Shaping a minibinder against a toxin-antitoxin repressor

How does a small helical protein grip a surface where oily side chains sit among arginines, lysines and histidines? It has to cover the nonpolar patches while leaving the polar groups either in water or with suitable partners. That is the problem posed by this site on the cytotoxic translational repressor of a toxin-antitoxin stability system from Deinococcales.

Target sequence: MSAVRLDLNVPTFQRDLFALEKAERHAVLNTLARLHRLDWETLYRAPGLNWEKVHAQAGPGGETLYTLRVSQKSRLLCTRTGDTLHCISIHPDHDSAYGR

Starting binder sequence: MKKEVIDRIEEVFEKYYKPAGGSGLEVVKAIIKALEKALKELKKMAEEGIEYEVNKEAAEVAEDVIKFLKEFEEELKE

Computed backbone of the complex, before any changes:
Amino acid sequence: MSAVRLDLNVPTFQRDLFALEKAERHAVLNTLARLHRLDWETLYRAPGLNWEKVHAQAGPGGETLYTLRVSQKSRLLCTRTGDTLHCISIHPDHDSAYGR
Amino acid sequence: MKKEVIDRIEEVFEKYYKPAGGSGLEVVKAIIKALEKALKELKKMAEEGIEYEVNKEAAEVAEDVIKFLKEFEEELKE
């Protein structure tokens, strides 16, 4: 089993984390703690995480980008290198946030 | 959160943050250390009346982030 290893060093991820409202920040951190305990096969199959390729763009080095649902209101932009999940940035889910 | 508060936290945090290489645990420790220094400066500025509302709110956010990152750090040690 390939365990998930977290990379939290990306500056955009850090700034996005600081900017979240308190309750949302707690929800995101709880999800990240769960990811730390998973293997990659479980992460890909987890119904609540919704691992999904971003088709519109690649990362700066041409890497494939993905999103994970880290709360009801937020998705994590990320990528995988080996067993490491690189947490890049946190984006709001407009539909859930505004109720439209 | 207000843009001024986010900008203040980022500004003071970046003053103290030394990027860590390696694992997520090492990065979390580095973030906590820099936030603790930032918190001390933010509290001092608020106590001196320098931009009181912004610095007080920024200090409150920094303190909250430190608390949850310390809990998160303990989860990563397993």

The binder has 78 residues and three helices. Its first helix lies against target Arg15, Phe18 and Ala19, its second reaches target Leu8, Asn9 and Phe18, and its third follows the target helix from Lys22 to Arg37. All structures here are models, and the effects on binding are estimates that no experiment has checked. Each variant is made from the running best, initially the starting binder, and compared with it. Changes always refer to binder residues.

Q: What does Ile6Val do in the first helix?

A: Computed binding stays about level, and Ile6 is kept. Isoleucine rests on target Ala19, while the smaller valine touches both Ala19 and Arg15 of the target. A backbone hydrogen bond between binder Gly24 and target Leu6 disappears, but either branched side chain seems adequate.

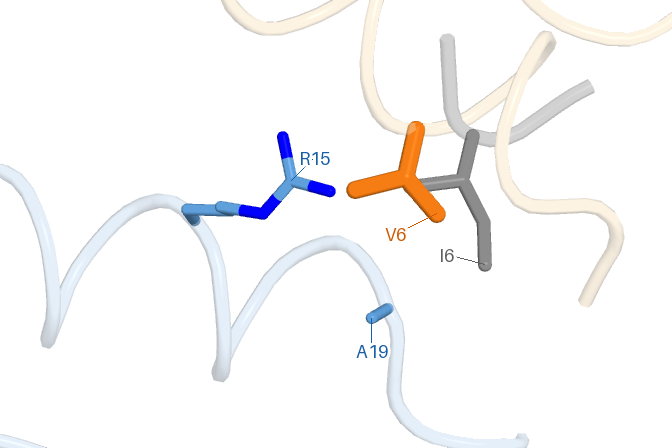
Ile6Val, with the old side chain in gray, the new one in orange, and target Arg15 and Ala19 in blue. Throughout, dashed lines are the polar contacts of just the one model drawn; the text goes by what most predictions agree on, which may be fewer bonds.

Q: How does Val61Tyr fare in the third helix?

A: Computed binding goes down. Valine only grazes target Phe18 and Arg25, and with tyrosine the binder cannot be placed reliably. The ring may be too bulky for this spot, though no dependable contacts show it. Val61 stays.

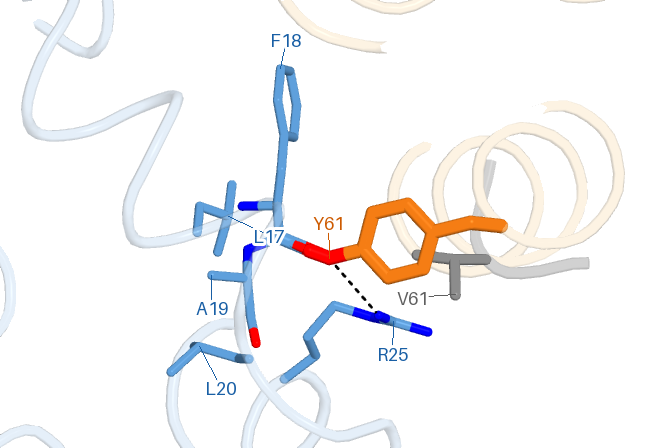
Val61Tyr with target Leu17, Phe18, Ala19, Leu20 and Arg25.

Q: What about Asp64Ala, a turn further along?

A: Computed binding goes up, making this the running best. Aspartate forms salt bridges with target Lys22 and Arg25, whereas alanine merely brushes that arginine. Binder Ile6 gains contact with target Phe18 and binder Phe68 with target Leu29, while binder Gly24 and Val65 lose contacts. These trades do not clearly explain the gain. Alanine's greater preference for a helix may contribute.

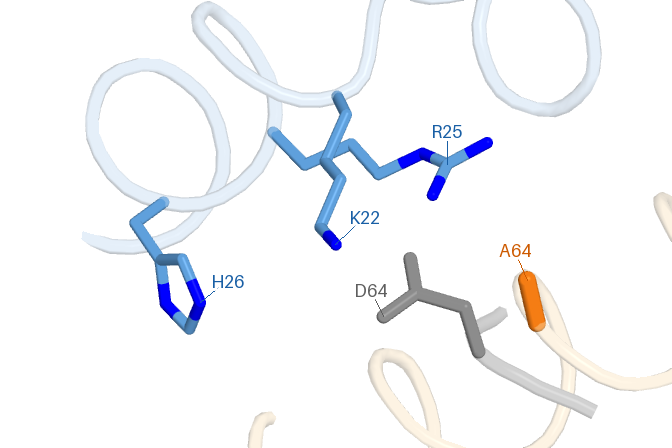
Asp64Ala with target Lys22, Arg25 and His26.

Q: What follows from Asp7Glu in the first helix?

A: Computed binding goes down sharply, so the binder keeps Asp7. Aspartate makes a salt bridge with target Arg15, but glutamate finds no lasting partner, and binder Ile6 slips off target Phe18. Packing gained elsewhere does not compensate. With the charge unchanged, the extra methylene probably misplaces the carboxylate.

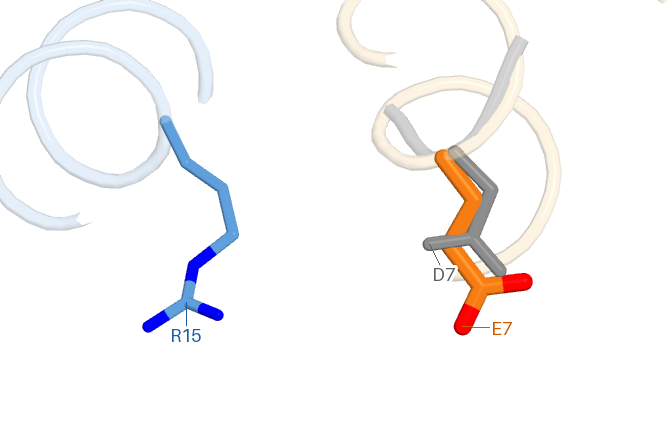
Asp7Glu with target Arg15.

Q: What happens when Ala20Leu, in the loop after the first helix, joins Glu71Arg and Leu76Phe in the third?

A: Computed binding goes far down, and none is retained. Beforehand, the binder's Ala20 backbone hydrogen bonds to target Asn9, Glu71 skims target His26, and Leu76 lies on target His36. The variant has no trustworthy bound arrangement, so the loss cannot be assigned to any one change.

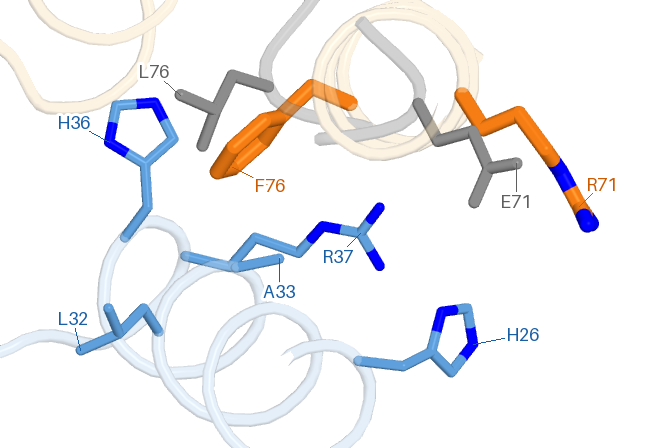
Leu76Phe and Glu71Arg with target His26, Leu32, Ala33, His36 and Arg37.

Q: How does the third helix take Phe68Asn?

A: Computed binding goes up by a wide margin, and Asn68 is carried forward. Phenylalanine lies against target Leu17, Arg25 and Leu29. Asparagine stays against that arginine and adds a hydrogen bond to it, while binder Val65 gains contact with target Arg25 and binder Leu69 with target Leu29. A small amide plausibly suits the arginine and lets its neighbours settle closer.

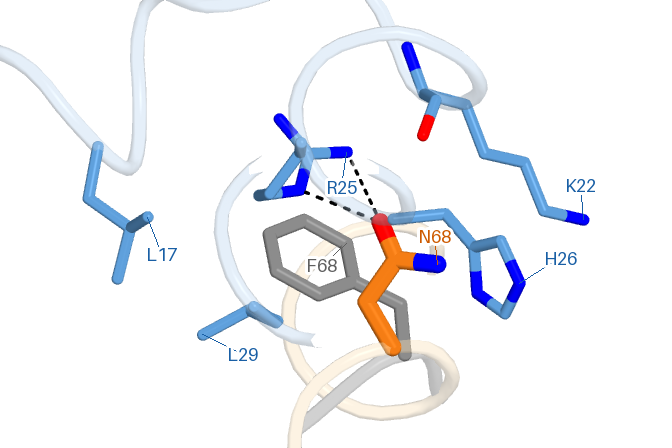
Phe68Asn with target Leu17, Lys22, Arg25, His26 and Leu29.

Q: And Phe72Tyr, on the next turn?

A: Computed binding goes down steeply, so Phe72 remains. Phenylalanine sits among target Leu8, Leu29, Leu32 and Ala33, and tyrosine loses the Leu8 contact. Binder Ile31 also leaves target Gln14, and binder Lys3 comes near the similarly charged target Arg15. The added hydroxyl is probably costly to bury in such a nonpolar patch.

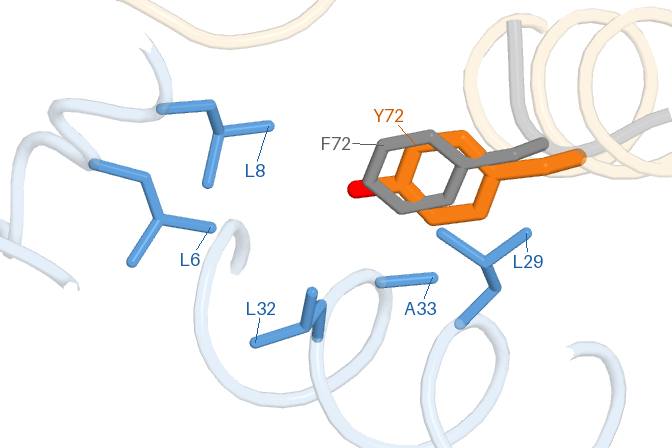
Phe72Tyr with target Leu6, Leu8, Leu29, Leu32 and Ala33.

Q: What does Asp7Glu do now that the binder carries Asn68?

A: Again computed binding goes down, and aspartate stays. The salt bridge to target Arg15 vanishes with nothing in its place. Seeing this in two backgrounds strengthens the inference that side chain length matters here.

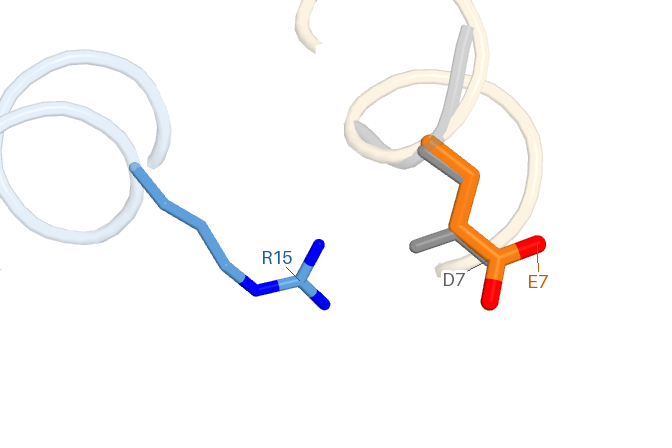
Asp7Glu beside target Arg15.

Q: What comes of reversing a charge in the third helix with Lys67Glu?

A: Computed binding goes up, and the variant becomes the running best. The binder's lysine holds a positive charge close to target Lys22. Glutamate instead rests against that residue and forms a salt bridge, and binder Ala64 now touches it too. Turning repulsion into attraction is the likely benefit.

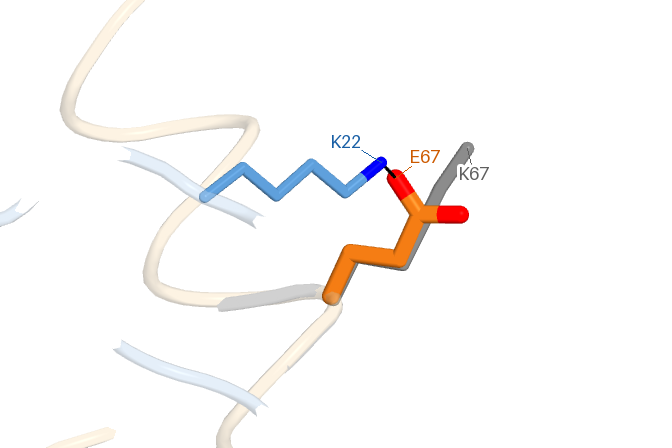
Lys67Glu with target Lys22.

Q: What is the effect of Glu78Gln at the binder's tail?

A: Computed binding hardly moves, and Glu78 is kept. Glutamate has no persistent contact with the target, and glutamine only just reaches target Arg37. The position appears too peripheral for this change to matter.

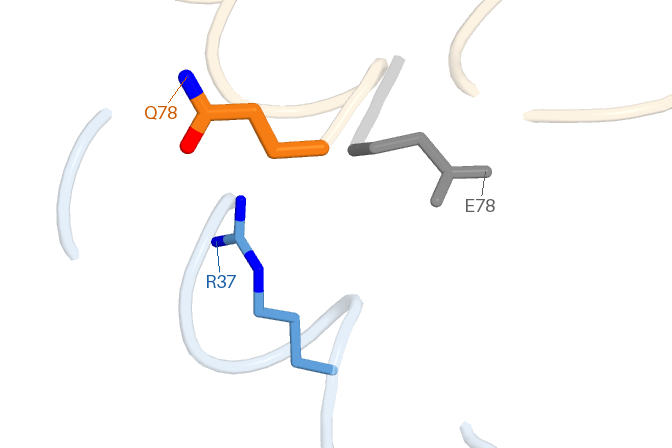
Glu78Gln with target Arg37.

Q: How does Ala64Glu work out in the third helix?

A: Computed binding is about the same, so Ala64 stays. Both side chains touch target Lys22, and glutamate adds a salt bridge to target Arg25 without evident reward. Negative charge is therefore tolerated here, which suggests that aspartate's earlier drawback lies in its shape or its poorer fit to a helix.

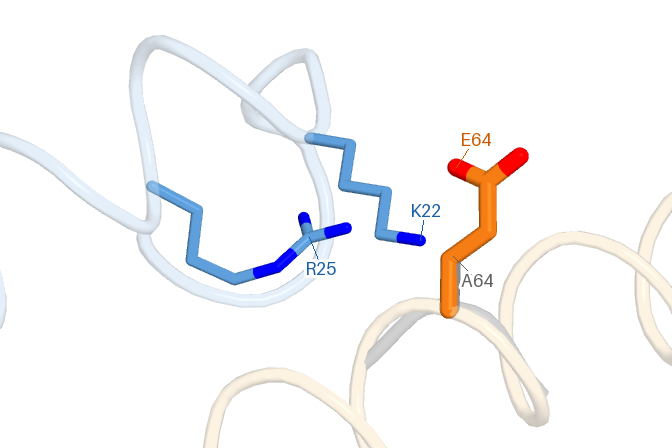
Ala64Glu with target Lys22 and Arg25.

Q: What does Asp7His do in the first helix?

A: Computed binding goes down, and the change is dropped. Histidine, usually neutral, loses aspartate's salt bridge to target Arg15 and makes no stable contact. That arginine also loses its packing with binder Ile6 and its salt bridge with binder Glu10. A new hydrogen bond from binder Glu71 to target His26 apparently cannot make up the difference.

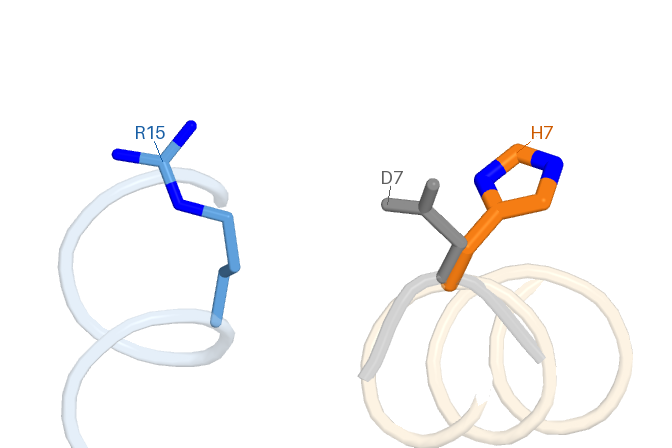
Asp7His with target Arg15.

Q: What about Ser23Phe, in the loop before the second helix?

A: Computed binding goes down a long way, so Ser23 stays. Serine lightly touches target Arg5 and Leu6, and the phenylalanine variant yields no reliable placement. A large ring might crowd the target strand or disturb the loop, but that is conjecture.

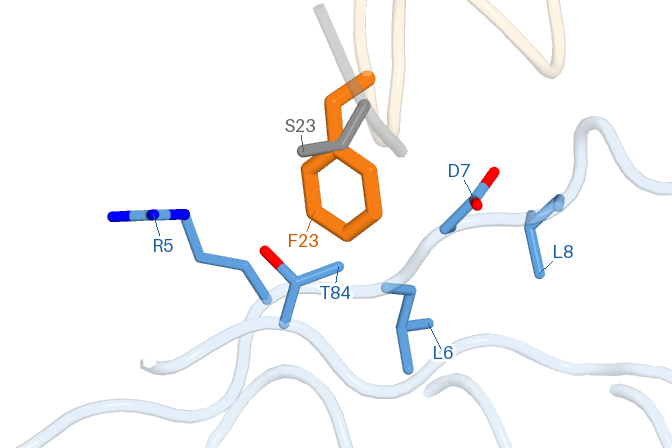
Ser23Phe, laid onto the earlier design's pose, with target Arg5, Leu6, Asp7, Leu8 and Thr84.

Q: How do Ala20Gln in the loop and Val65Glu and Glu75Gln in the third helix fare together?

A: Computed binding goes down, and all three are set aside. Binder Gln20 makes a backbone hydrogen bond to target Asn9, and Gln75 bonds to target Asn30 and lies on target Ala33, where their predecessors make only glancing contacts. Glu65 keeps valine's contacts with target Phe18 and Arg25 and adds target Leu17, while binder Ile31 leaves target Gln14. Pressing a carboxylate against nonpolar residues may outweigh the gains, although this variant does not isolate it.

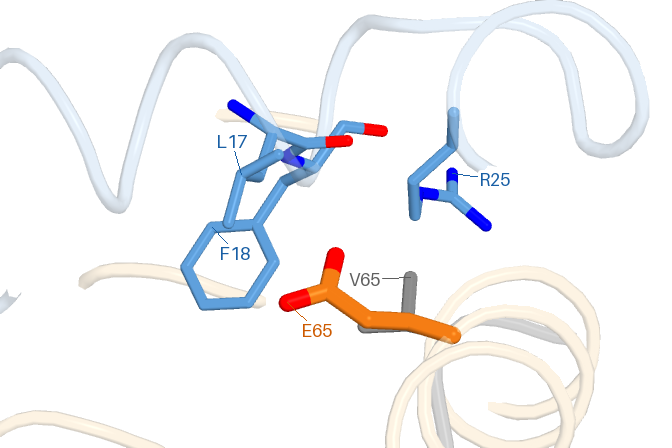
Val65Glu with target Leu17, Phe18 and Arg25.

Q: What happens with Glu10Asp in the first helix?

A: Computed binding holds roughly steady, leaving Glu10 in place. Either acid lies against target Arg15 and forms a salt bridge with it. Length seems less critical here than at binder position 7.

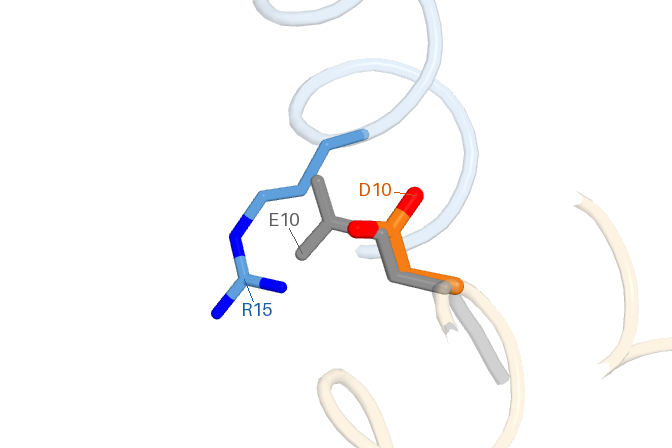
Glu10Asp with target Arg15.

Q: And Ile6Ala, one turn earlier?

A: Computed binding goes down, so Ile6 is retained. In the running best, isoleucine spans target Arg15, Phe18 and Ala19, and alanine keeps hold of none of them. Given that valine is tolerated earlier, this position seems to need more nonpolar bulk than a methyl group.

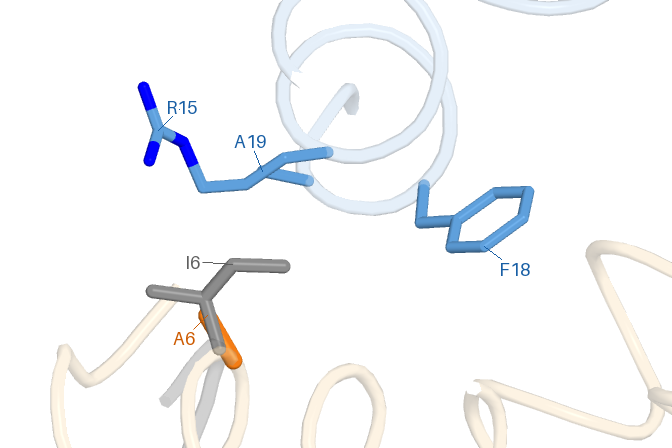
Ile6Ala with target Arg15, Phe18 and Ala19.

Q: What results from Glu10Val, Val27Gln and Glu75Leu, one in each helix?

A: Computed binding goes up, and all three enter the running best. Val10 gives up the salt bridge to target Arg15 but still leans on it. Gln27 trades valine's packing against target Leu8 for hydrogen bonds to the backbone of target Leu6 and Leu8, and stays against target Asn9. Leu75 settles on target Ala33 and makes a backbone hydrogen bond to target Arg37, both of which glutamate only grazes.

Elsewhere, binder Tyr17 gains a hydrogen bond to target Gln14 as binder Ile31 leaves that residue, and binder Glu71 bonds to target His26. An amide suits exposed backbone and leucine suits an alanine surface, but the credit cannot be divided among the changes.

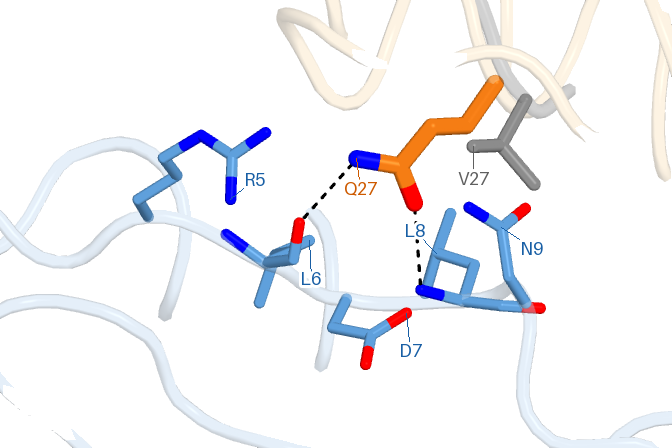
Val27Gln with target Arg5, Leu6, Asp7, Leu8 and Asn9.

Q: How does Val10Gln compare in the first helix?

A: Computed binding is essentially unchanged, and Val10 stays. Glutamine keeps the contact with target Arg15 and adds a hydrogen bond, while binder Ile9 reaches target Phe18. The new bond may do little more than replace one with water.

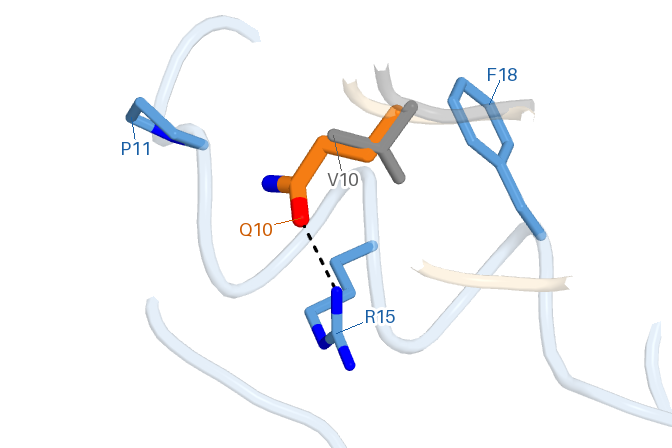
Val10Gln with target Pro11, Arg15 and Phe18.

Q: What do Ile6Lys in the first helix, Gly21Asp in the loop and Leu76Glu in the third helix do together?

A: Computed binding goes down heavily, and none is kept. Lys6 still touches target Arg15 and Ala19 but loses target Phe18. Asp21, like glycine, has no settled partner. Glu76 gives up leucine's contact with target Ala33, adding a hydrogen bond to target His36 and a salt bridge to target Arg37. Binder Ser23 gains hydrogen bonds too, but binder Phe72 leaves target Leu8 and binder Leu75 leaves target Ala33. Lost nonpolar packing may outweigh the polar gains, though no single change can be blamed.

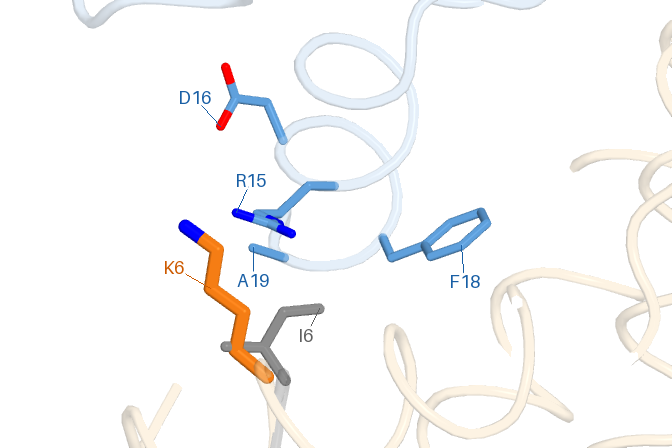
Ile6Lys with target Arg15, Asp16, Phe18 and Ala19.

The best design overall carries Glu10Val, Val27Gln, Asp64Ala, Lys67Glu, Phe68Asn and Glu75Leu. Its computed binding is far above that of the start, and its interface is predicted with confidence.

Final binder sequence: MKKEVIDRIVEVFEKYYKPAGGSGLEQVKAIIKALEKALKELKKMAEEGIEYEVNKEAAEVAEAVIENLKEFEELLKE

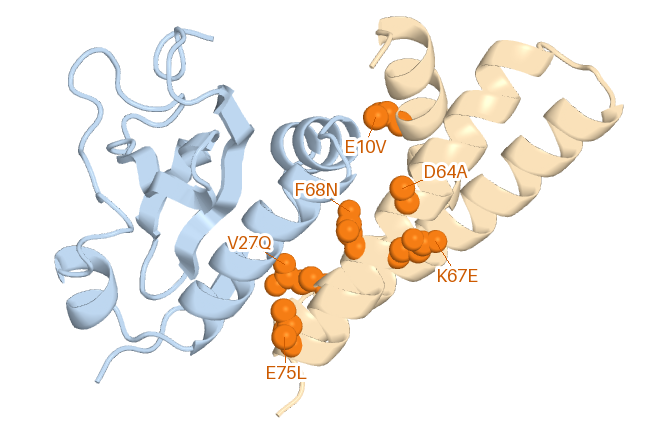
The whole final complex, with the target in pale blue, the binder in pale orange and the side chains that differ from the start as orange spheres.

For this target, the predictions favor covering two nonpolar patches. Binder Ile6, Phe13, Ile31, Leu35 and Val65 gather around target Phe18, with a branched nonpolar side chain preferred at position 6. Binder Phe72 covers target Leu8, Leu29, Leu32 and Ala33, flanked by binder leucines 69, 75 and 76.

Around these patches, the predictions favor well placed polar partners: aspartate at binder position 7 for target Arg15, glutamate at 67 for target Lys22, and asparagine at 68 for target Arg25. Binder Gln27 pairs with the target backbone, though its support, like that for Leu75, comes from a combined variant. Binder positions 10 and 78 tolerate the alternatives tried, and position 64 does about as well with glutamate as with alanine, which is preferred to aspartate.

The models argue against glutamate or histidine at binder position 7, alanine at 6, a hydroxyl on the ring at 72, and large rings at 23, 61 or 68. They also suggest caution about adding charge beside the nonpolar patches, since an extra salt bridge or hydrogen bond does not by itself raise computed binding.